Student: What are we starting from?

Tutor: A nanobody against S-adenosylmethionine decarboxylase proenzyme from Marinilabiliaceae. Structures and binding outcomes alike are computer predictions, not measurements.

Student: Here are the sequences, numbered sequentially rather than by an antibody scheme.

Target: MKEIQHKHLPPQIFNLKAWVVLVDESQLQKIFSDILSRAGFNVLDYSSHQFPVNGFSAFWLLAESHLAIHTFTNSGWCYVELSSCNKEKAFRFKELVKEALVKVTWDDEIKCSEPNTQYS

Nanobody: QVQLVESGGGLVQPGGSLRLSCVASGFIVIVRYMNWFRQAPGKEREFVAGVKNVQGITYYADSVKGRFTVSRDDAKNTVYLQMNSLKPEDTGVYYCKREKSIGDPDLWGQGTQVTVSS

In silico complex, binder last:
């Protein structure tokens, strides 16, 4: 039987999905970088790509997984997706988003995903 | 390092106007709840006005509604209090406050004196 040697990194992923009413790229980068840092994430890299008609996509690589956002500029919405190996940091992220932004729609409670031994 | 610095106070006649500024260092104001409080001699600090969230939701004490306006300049990381139609009862030390958040306690500035007198 194998157990995780890294007691702070079990084979679990916590996912959070939301929609926010904000599409300005510089504000989104500034706000989410601040929130990730305050939630305790170690941000390793940031990448973004602007699309000609439809908005932009951005990605923060974290030591603990990632944050991705996609804007739909014409509708005024930004999709937000957090993946985290750390449950506490995911909850802190959610609470900090709630403090910083109004008009946030949460798809679900934070979901835990872990390996399933039932192979297909 | 992490601090709030108020300015813009002074002596003004009743009916006059002043604009207070609160410059923040070490954090981003648009993601925080930022408030103005005031303290008259012999009284407790009382809430005056606040602004919160990226969308800039504002709220005011009843005694200042319609006369005071809180605003932000996000590029300058600064919160303002525009005070119009000033009355002698508006006299006091005005404080900028960043409300506590997860991991961060309340943060107060040093205050700026406003005196409304003939």
């Amino acid at each position: 039987m194998k157990e995780i040697q890294h007691k702070h990194l079990p084979p679990q992923i916590f996912n959070l999905k939301a929609w926010v009413v904000l599409v300005d790229e510089s504000q989104l980068q500034k706000i989410f970088s601040d929130i990730l840092s305050r939630a305790g994430f170690n941000v390793l890299d940031y990448s973004s790509h602007q699309f000609p008609v439809n908005g932009f996509s951005a990605f923060w690589l974290l030591a603990e997984s990632h944050l991705a956002i996609h804007t739909f500029t014409n509708s005024g919405w930004c999709y937000v997706e957090l993946s985290s190996c750390n449950k506490e940091k995911a909850f802190r992220f959610k609470e900090l988003v709630k403090e910083a932004l109004v008009k946030v729609t949460w798809d679900d409670e934070i979901k835990c995903s872990e390996p399933n031994t039932q192979y297909s | 390092q992490v601090q709030l610095v108020e300015s813009g106070g002074g002596l003004v006649q009743p009916g006059g106007s002043l604009r207070l500024s609160c410059v923040a260092s070490g954090f981003i104001v648009i993601v925080r709840y930022m408030n103005w409080f005031r303290q008259a001699p012999g009284k407790e600090r009382e809430f005056v006005a606040g602004v919160k969230n990226v969308q800039g939701i504002t709220y005011y004490a009843d005694s200042v509604k319609g006369r005071f306006t809180v605003s932000r300049d996000d590029a300058k990381n600064t919160v303002y209090l525009q005070m119009n139609s000033l009355k002698p009862e508006d006299t006091g030390v005005y404080y900028c406050k960043r409300e506590k958040s997860i991991g961060d306690p309340d943060l107060w500035g040093q205050g700026t004196q406003v005196t409304v007198s003939s």

How does it sit?

Tutor: The binder's CDR1 lies against the target helix carrying Lys30, Ile31, Asp34 and Arg38. CDR2 meets the end of another target helix and the following loop, from Glu99 to Val102. In CDR3, Ser101 hydrogen-bonds to target Arg38 and Glu99, while Ile102 rests on target Glu95 and Leu96. Each candidate mutates the incumbent, the best binder so far, and is compared with it.

Student: What does K52R do in CDR2?

Tutor: It is predicted to be advantageous and enters the incumbent. Neither lysine nor arginine steadily touches the target, so contacts don't explain the gain.

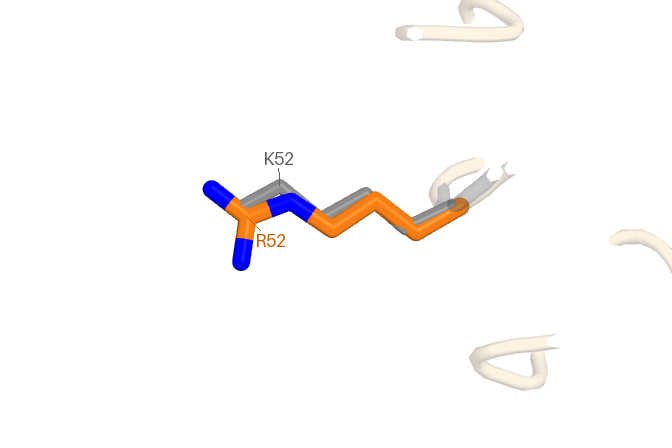
K52R, with no target residue near enough to draw; close-ups show old side chains gray, new ones orange and target residues blue. Throughout, dashed lines are the polar contacts of just the one model drawn; the text goes by what most predictions agree on, which may be fewer bonds.

Student: And I28M, R32D and D104T?

Tutor: The prediction is severely damaging, with no reliable binding mode. Binder Ile28 lay against target Lys30 and Asp34, while Arg32 touched target Arg38 and Asp104 grazed it. Aspartate at 32 might seem to complement that arginine, but its effect can't be separated here.

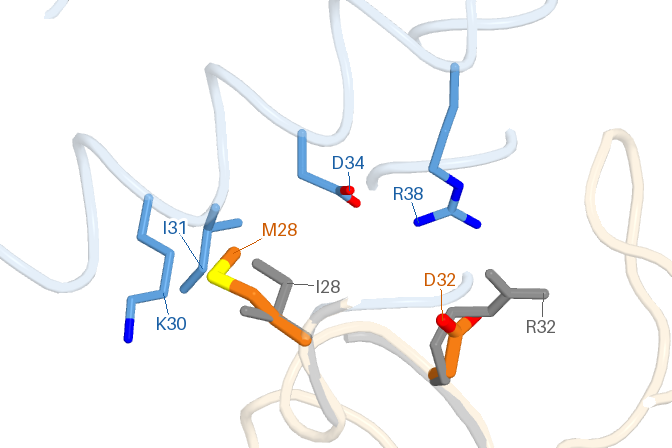
R32D and I28M, overlaid on the earlier pose, by target Lys30, Ile31, Asp34 and Arg38.

Student: What about Y33N with D104E?

Tutor: They are predicted to be tolerated, leaving the incumbent in place. The binder's longer Glu104 forms a salt bridge with target Arg38, and its Arg32 another with target Asp34. However, binder position 33 loses target Glu99, and Ile102 loses target Glu95. Gains and losses may cancel.

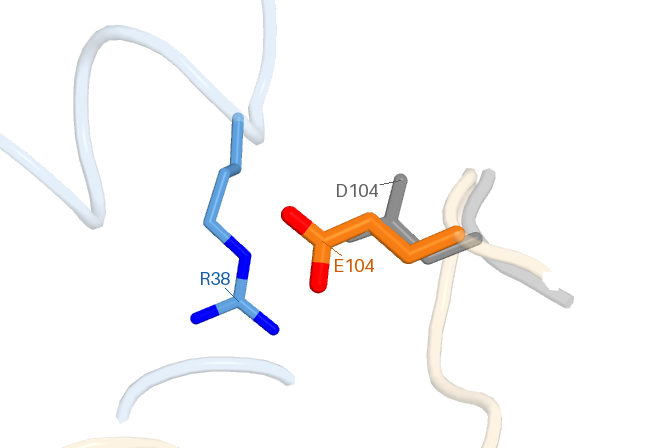
D104E beside target Arg38.

Student: R32Q, I57F and S101G?

Tutor: This candidate is predicted to be highly damaging, and its placement is uncertain. Binder Ile57 has no steady contact in the incumbent, but glycine removes the Ser101 hydroxyl linking target Arg38 and Glu99, a plausible cost.

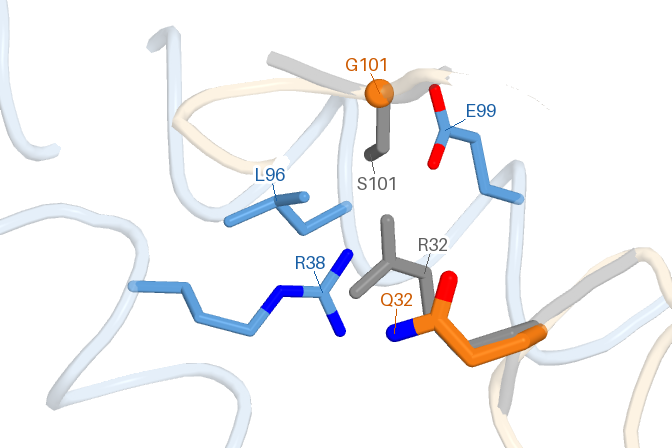
S101G and R32Q, overlaid on the earlier pose, near target Arg38, Leu96 and Glu99.

Student: How do I30P, Y33R and S101D fare?

Tutor: Predicted damage is heavy, with no dependable pose. Proline could distort CDR1 where it meets target Ile31, arginine replaces a ring resting on target Glu99, and aspartate brings negative charge near that glutamate. Any could contribute.

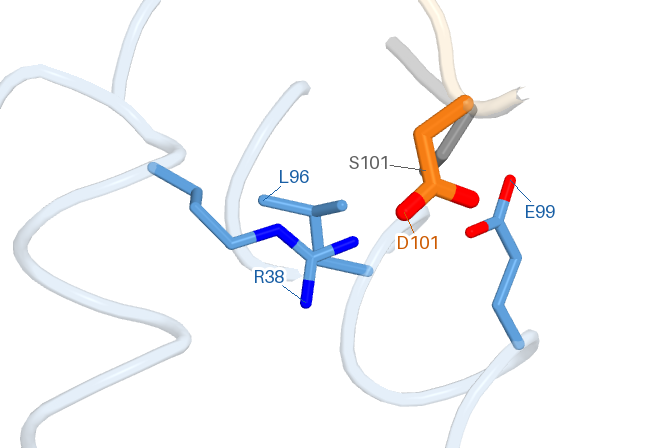
S101D, overlaid on the earlier pose, near target Arg38, Leu96 and Glu99.

Student: I102T alone?

Tutor: It is predicted to be damaging. Threonine touches target Arg92 and hydrogen-bonds to Glu99, but gives up isoleucine's packing on Glu95 and Leu96. The new polar contacts apparently cannot replace that nonpolar cover.

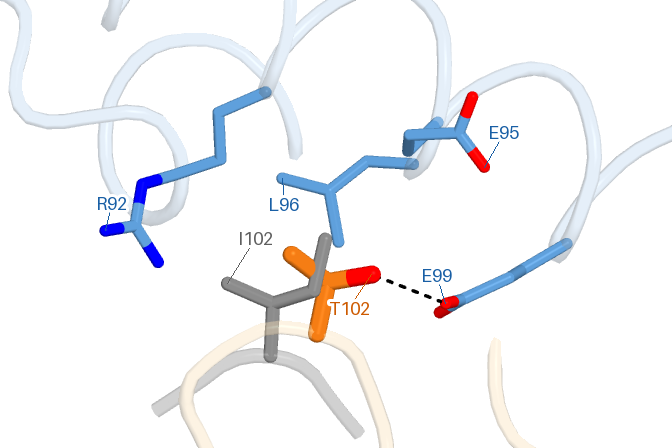
I102T among target Arg92, Glu95, Leu96 and Glu99.

Student: R32L, V54Q and I102L?

Tutor: Together they are predicted to be very damaging, and no convincing pose emerges. Binder Val54 nestles among target Leu22, Ile31 and Leu101, a greasy patch that should suit polar glutamine poorly. The two new leucines could also matter.

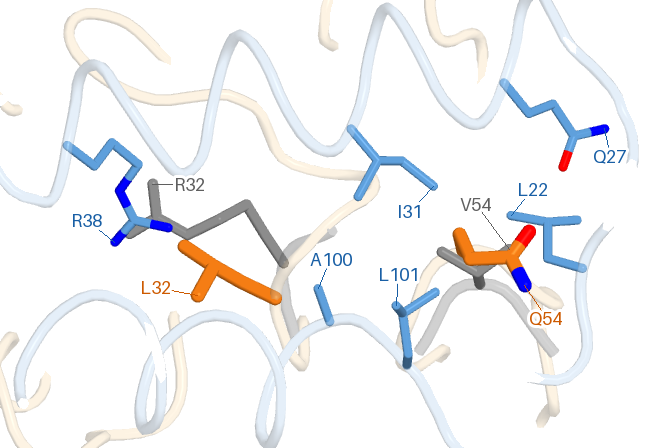
V54Q and R32L with target Leu22, Gln27, Ile31, Arg38, Ala100 and Leu101.

Student: What does V31I do?

Tutor: It is strongly damaging in the prediction, leaving the binding mode unresolved. The binder's valine fits against target Ile31 and Ala100, where there may be no room for even one more carbon.

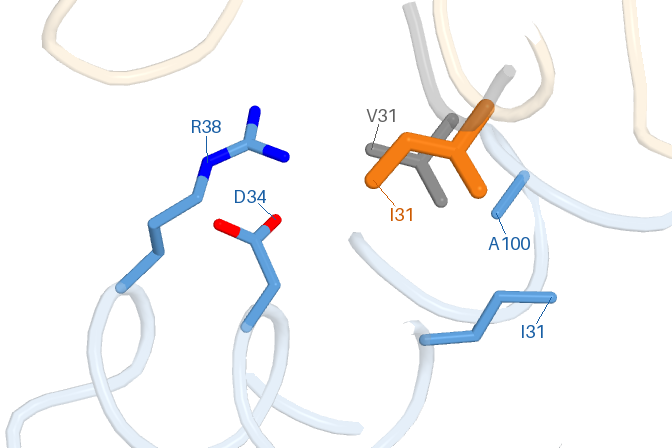
V31I near target Ile31, Asp34, Arg38 and Ala100.

Student: And V54L?

Tutor: That is predicted to be tolerated, though not adopted. Leucine keeps the packing on target Leu22, Ile31 and Leu101 and the backbone hydrogen bond to Ala100, while binder Asp74 gains a salt bridge with target Lys30. This patch seems to accept either aliphatic size.

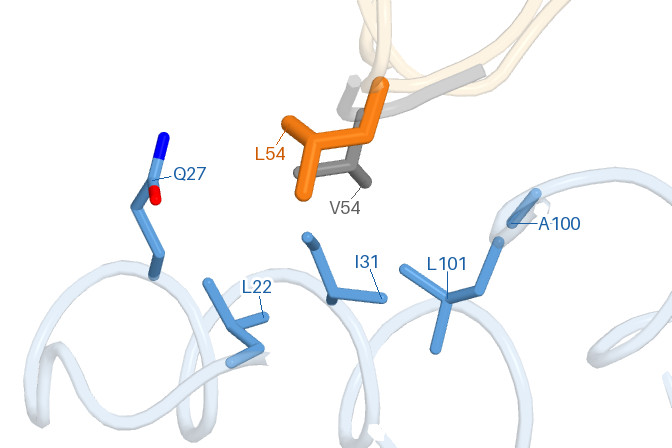
V54L among target Leu22, Gln27, Ile31, Ala100 and Leu101.

Student: I28N?

Tutor: The predicted effect is damaging, and the pose becomes doubtful. Although target Lys30 and Asp34 are charged, the binder's isoleucine probably covers their hydrocarbon portions, which polar asparagine would do poorly.

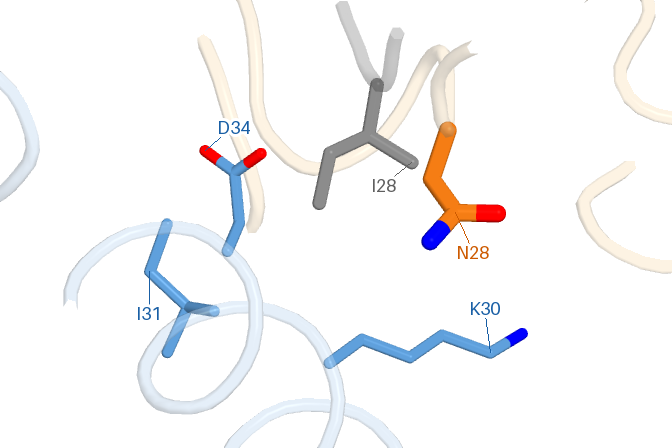
I28N beside target Lys30, Ile31 and Asp34.

Student: Y33H with I57V?

Tutor: The pair is predicted to be tolerated, so the incumbent stays. Histidine still lies against target Glu99 and adds a hydrogen bond to its backbone, and valine touches target Val102. Extra contacts need not mean improvement.

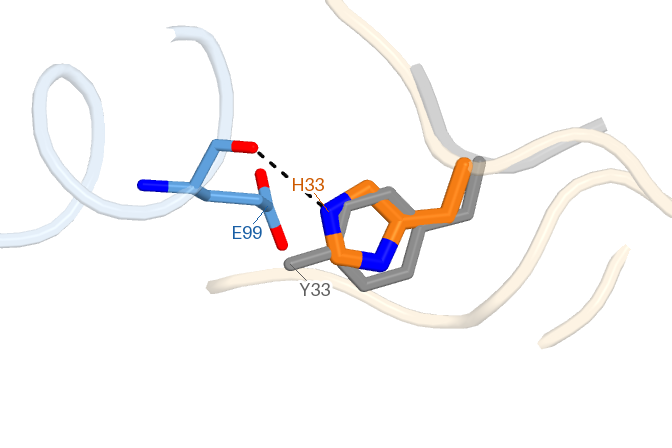
Y33H beside target Glu99.

Student: I28W, Y33R and I102E?

Tutor: These are predicted to be seriously damaging, with no trustworthy placement. Tryptophan may crowd target Lys30 and Asp34, arginine replaces the ring at target Glu99, and the new glutamate could repel target Glu95. Their shares are unknown.

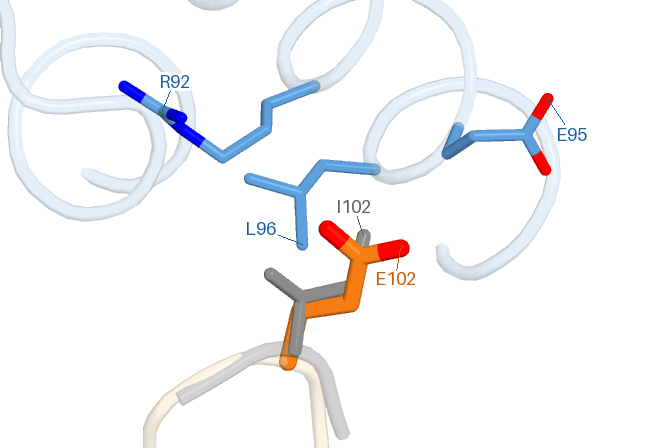
I102E near target Arg92, Glu95 and Leu96.

Student: R32P and S101L?

Tutor: Severe damage is predicted, and the binder has no settled position. Proline may strain CDR1 beside target Arg38, while leucine cannot make serine's side-chain hydrogen bonds to target Arg38 and Glu99.

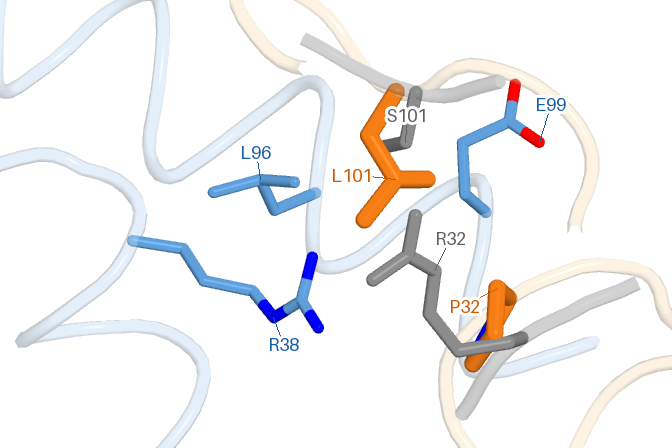
S101L and R32P near target Arg38, Leu96 and Glu99.

Student: I28L with N53Y?

Tutor: This candidate is predicted to be advantageous and becomes the incumbent. Leucine preserves the contacts with target Lys30 and Asp34. Tyrosine trades asparagine's hydrogen bond to the target Glu99 backbone for broader packing across Glu99, Ala100, Leu101 and Val102, while binder Tyr33 loses its contact. That wider cover may explain the gain, though neither mutation is isolated.

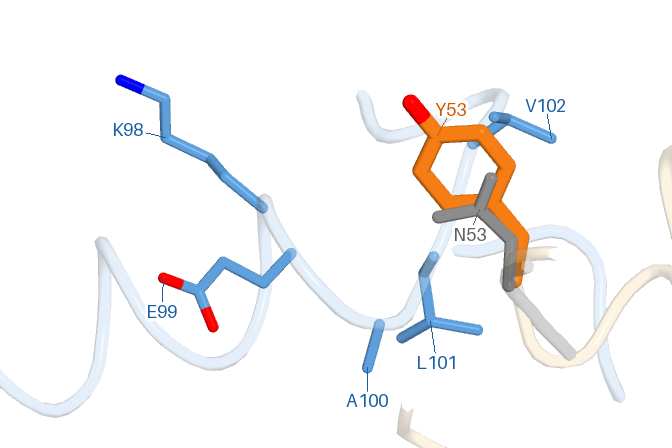
N53Y along target Lys98, Glu99, Ala100, Leu101 and Val102.

Student: L28F, S101P and D104N?

Tutor: The trio is predicted to be deeply damaging and yields no credible pose. Phenylalanine adds bulk by target Lys30 and Asp34, proline removes the bridging hydroxyl, and asparagine removes a negative charge near target Arg38. No single cause can be assigned.

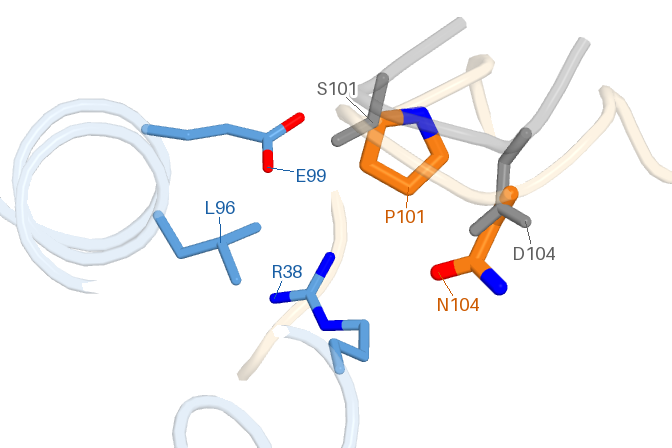
S101P and D104N near target Arg38, Leu96 and Glu99.

Student: R32F, D104E and D106E?

Tutor: They are predicted to be advantageous, and all enter the incumbent. Phenylalanine keeps the packing on target Arg38 without arginine's like charge, a plausible benefit. Binder Glu104 only grazes that arginine, Glu106 has no steady contact, and Ile102 gains a backbone hydrogen bond to target Glu99. Credit belongs to the set.

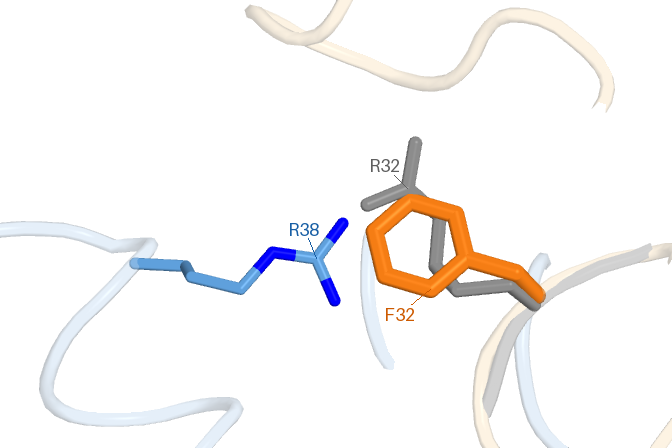
R32F beside target Arg38.

Student: And Y53H?

Tutor: It is predicted to be greatly damaging. Histidine hydrogen-bonds to the target Glu99 backbone and touches Val102, but loses Ala100 and Leu101. This suggests tyrosine's coverage matters more than that bond.

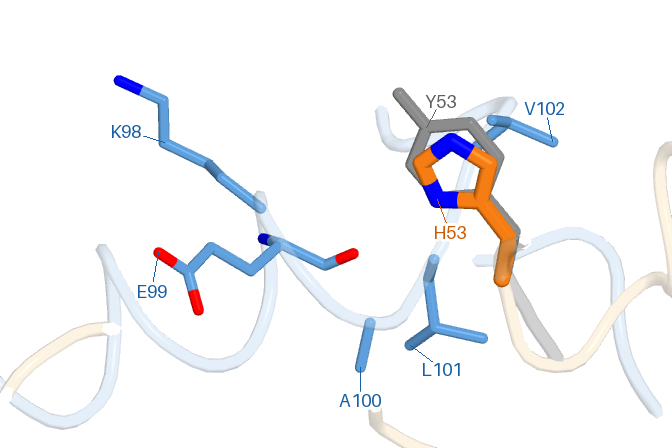
Y53H along target Lys98, Glu99, Ala100, Leu101 and Val102.

Student: Which design is best overall?

Tutor: The one carrying I28L, R32F, K52R, N53Y, D104E and D106E. Its predicted binding is far better than the starting design's, with moderate confidence in the interface.

Final nanobody: QVQLVESGGGLVQPGGSLRLSCVASGFLVIVFYMNWFRQAPGKEREFVAGVRYVQGITYYADSVKGRFTVSRDDAKNTVYLQMNSLKPEDTGVYYCKREKSIGEPELWGQGTQVTVSS

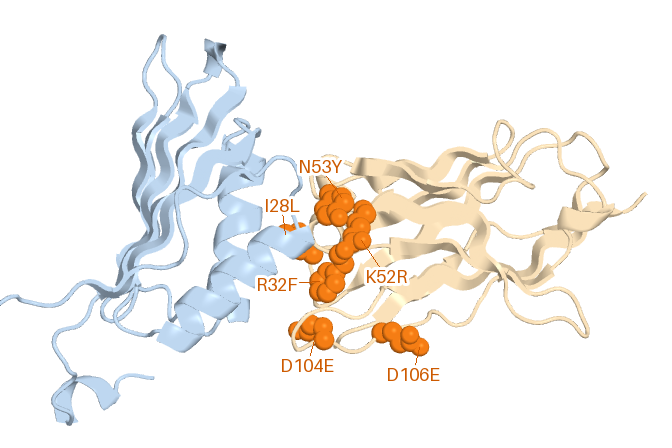
The final complex, with the target pale blue, the binder pale orange and side chains differing from the start as orange spheres.

Student: So what does this target want from a binder?

Tutor: The predictions favor closely fitted nonpolar side chains. In CDR1, that means leucine or isoleucine at 28 against target Lys30 and Asp34, and Ile30 and Val31 against target Ile31. In CDR2, they favor tyrosine at 53 across target Glu99 to Val102, and valine or leucine at 54 by target Leu22, Ile31 and Leu101, with Gln55 bonding to the target Val102 backbone. In CDR3, they favor Ile102 over target Glu95 and Leu96.

Around target Arg38, the best design uses Phe32 and Ser101, although neither is tested alone; every candidate replacing that serine fares much worse. Binder position 33 appears more forgiving, accepting asparagine or histidine alongside other mutations. The predictions argue against enlarging binder Val31, or trading packing for polarity with asparagine at 28, histidine at 53 or threonine at 102.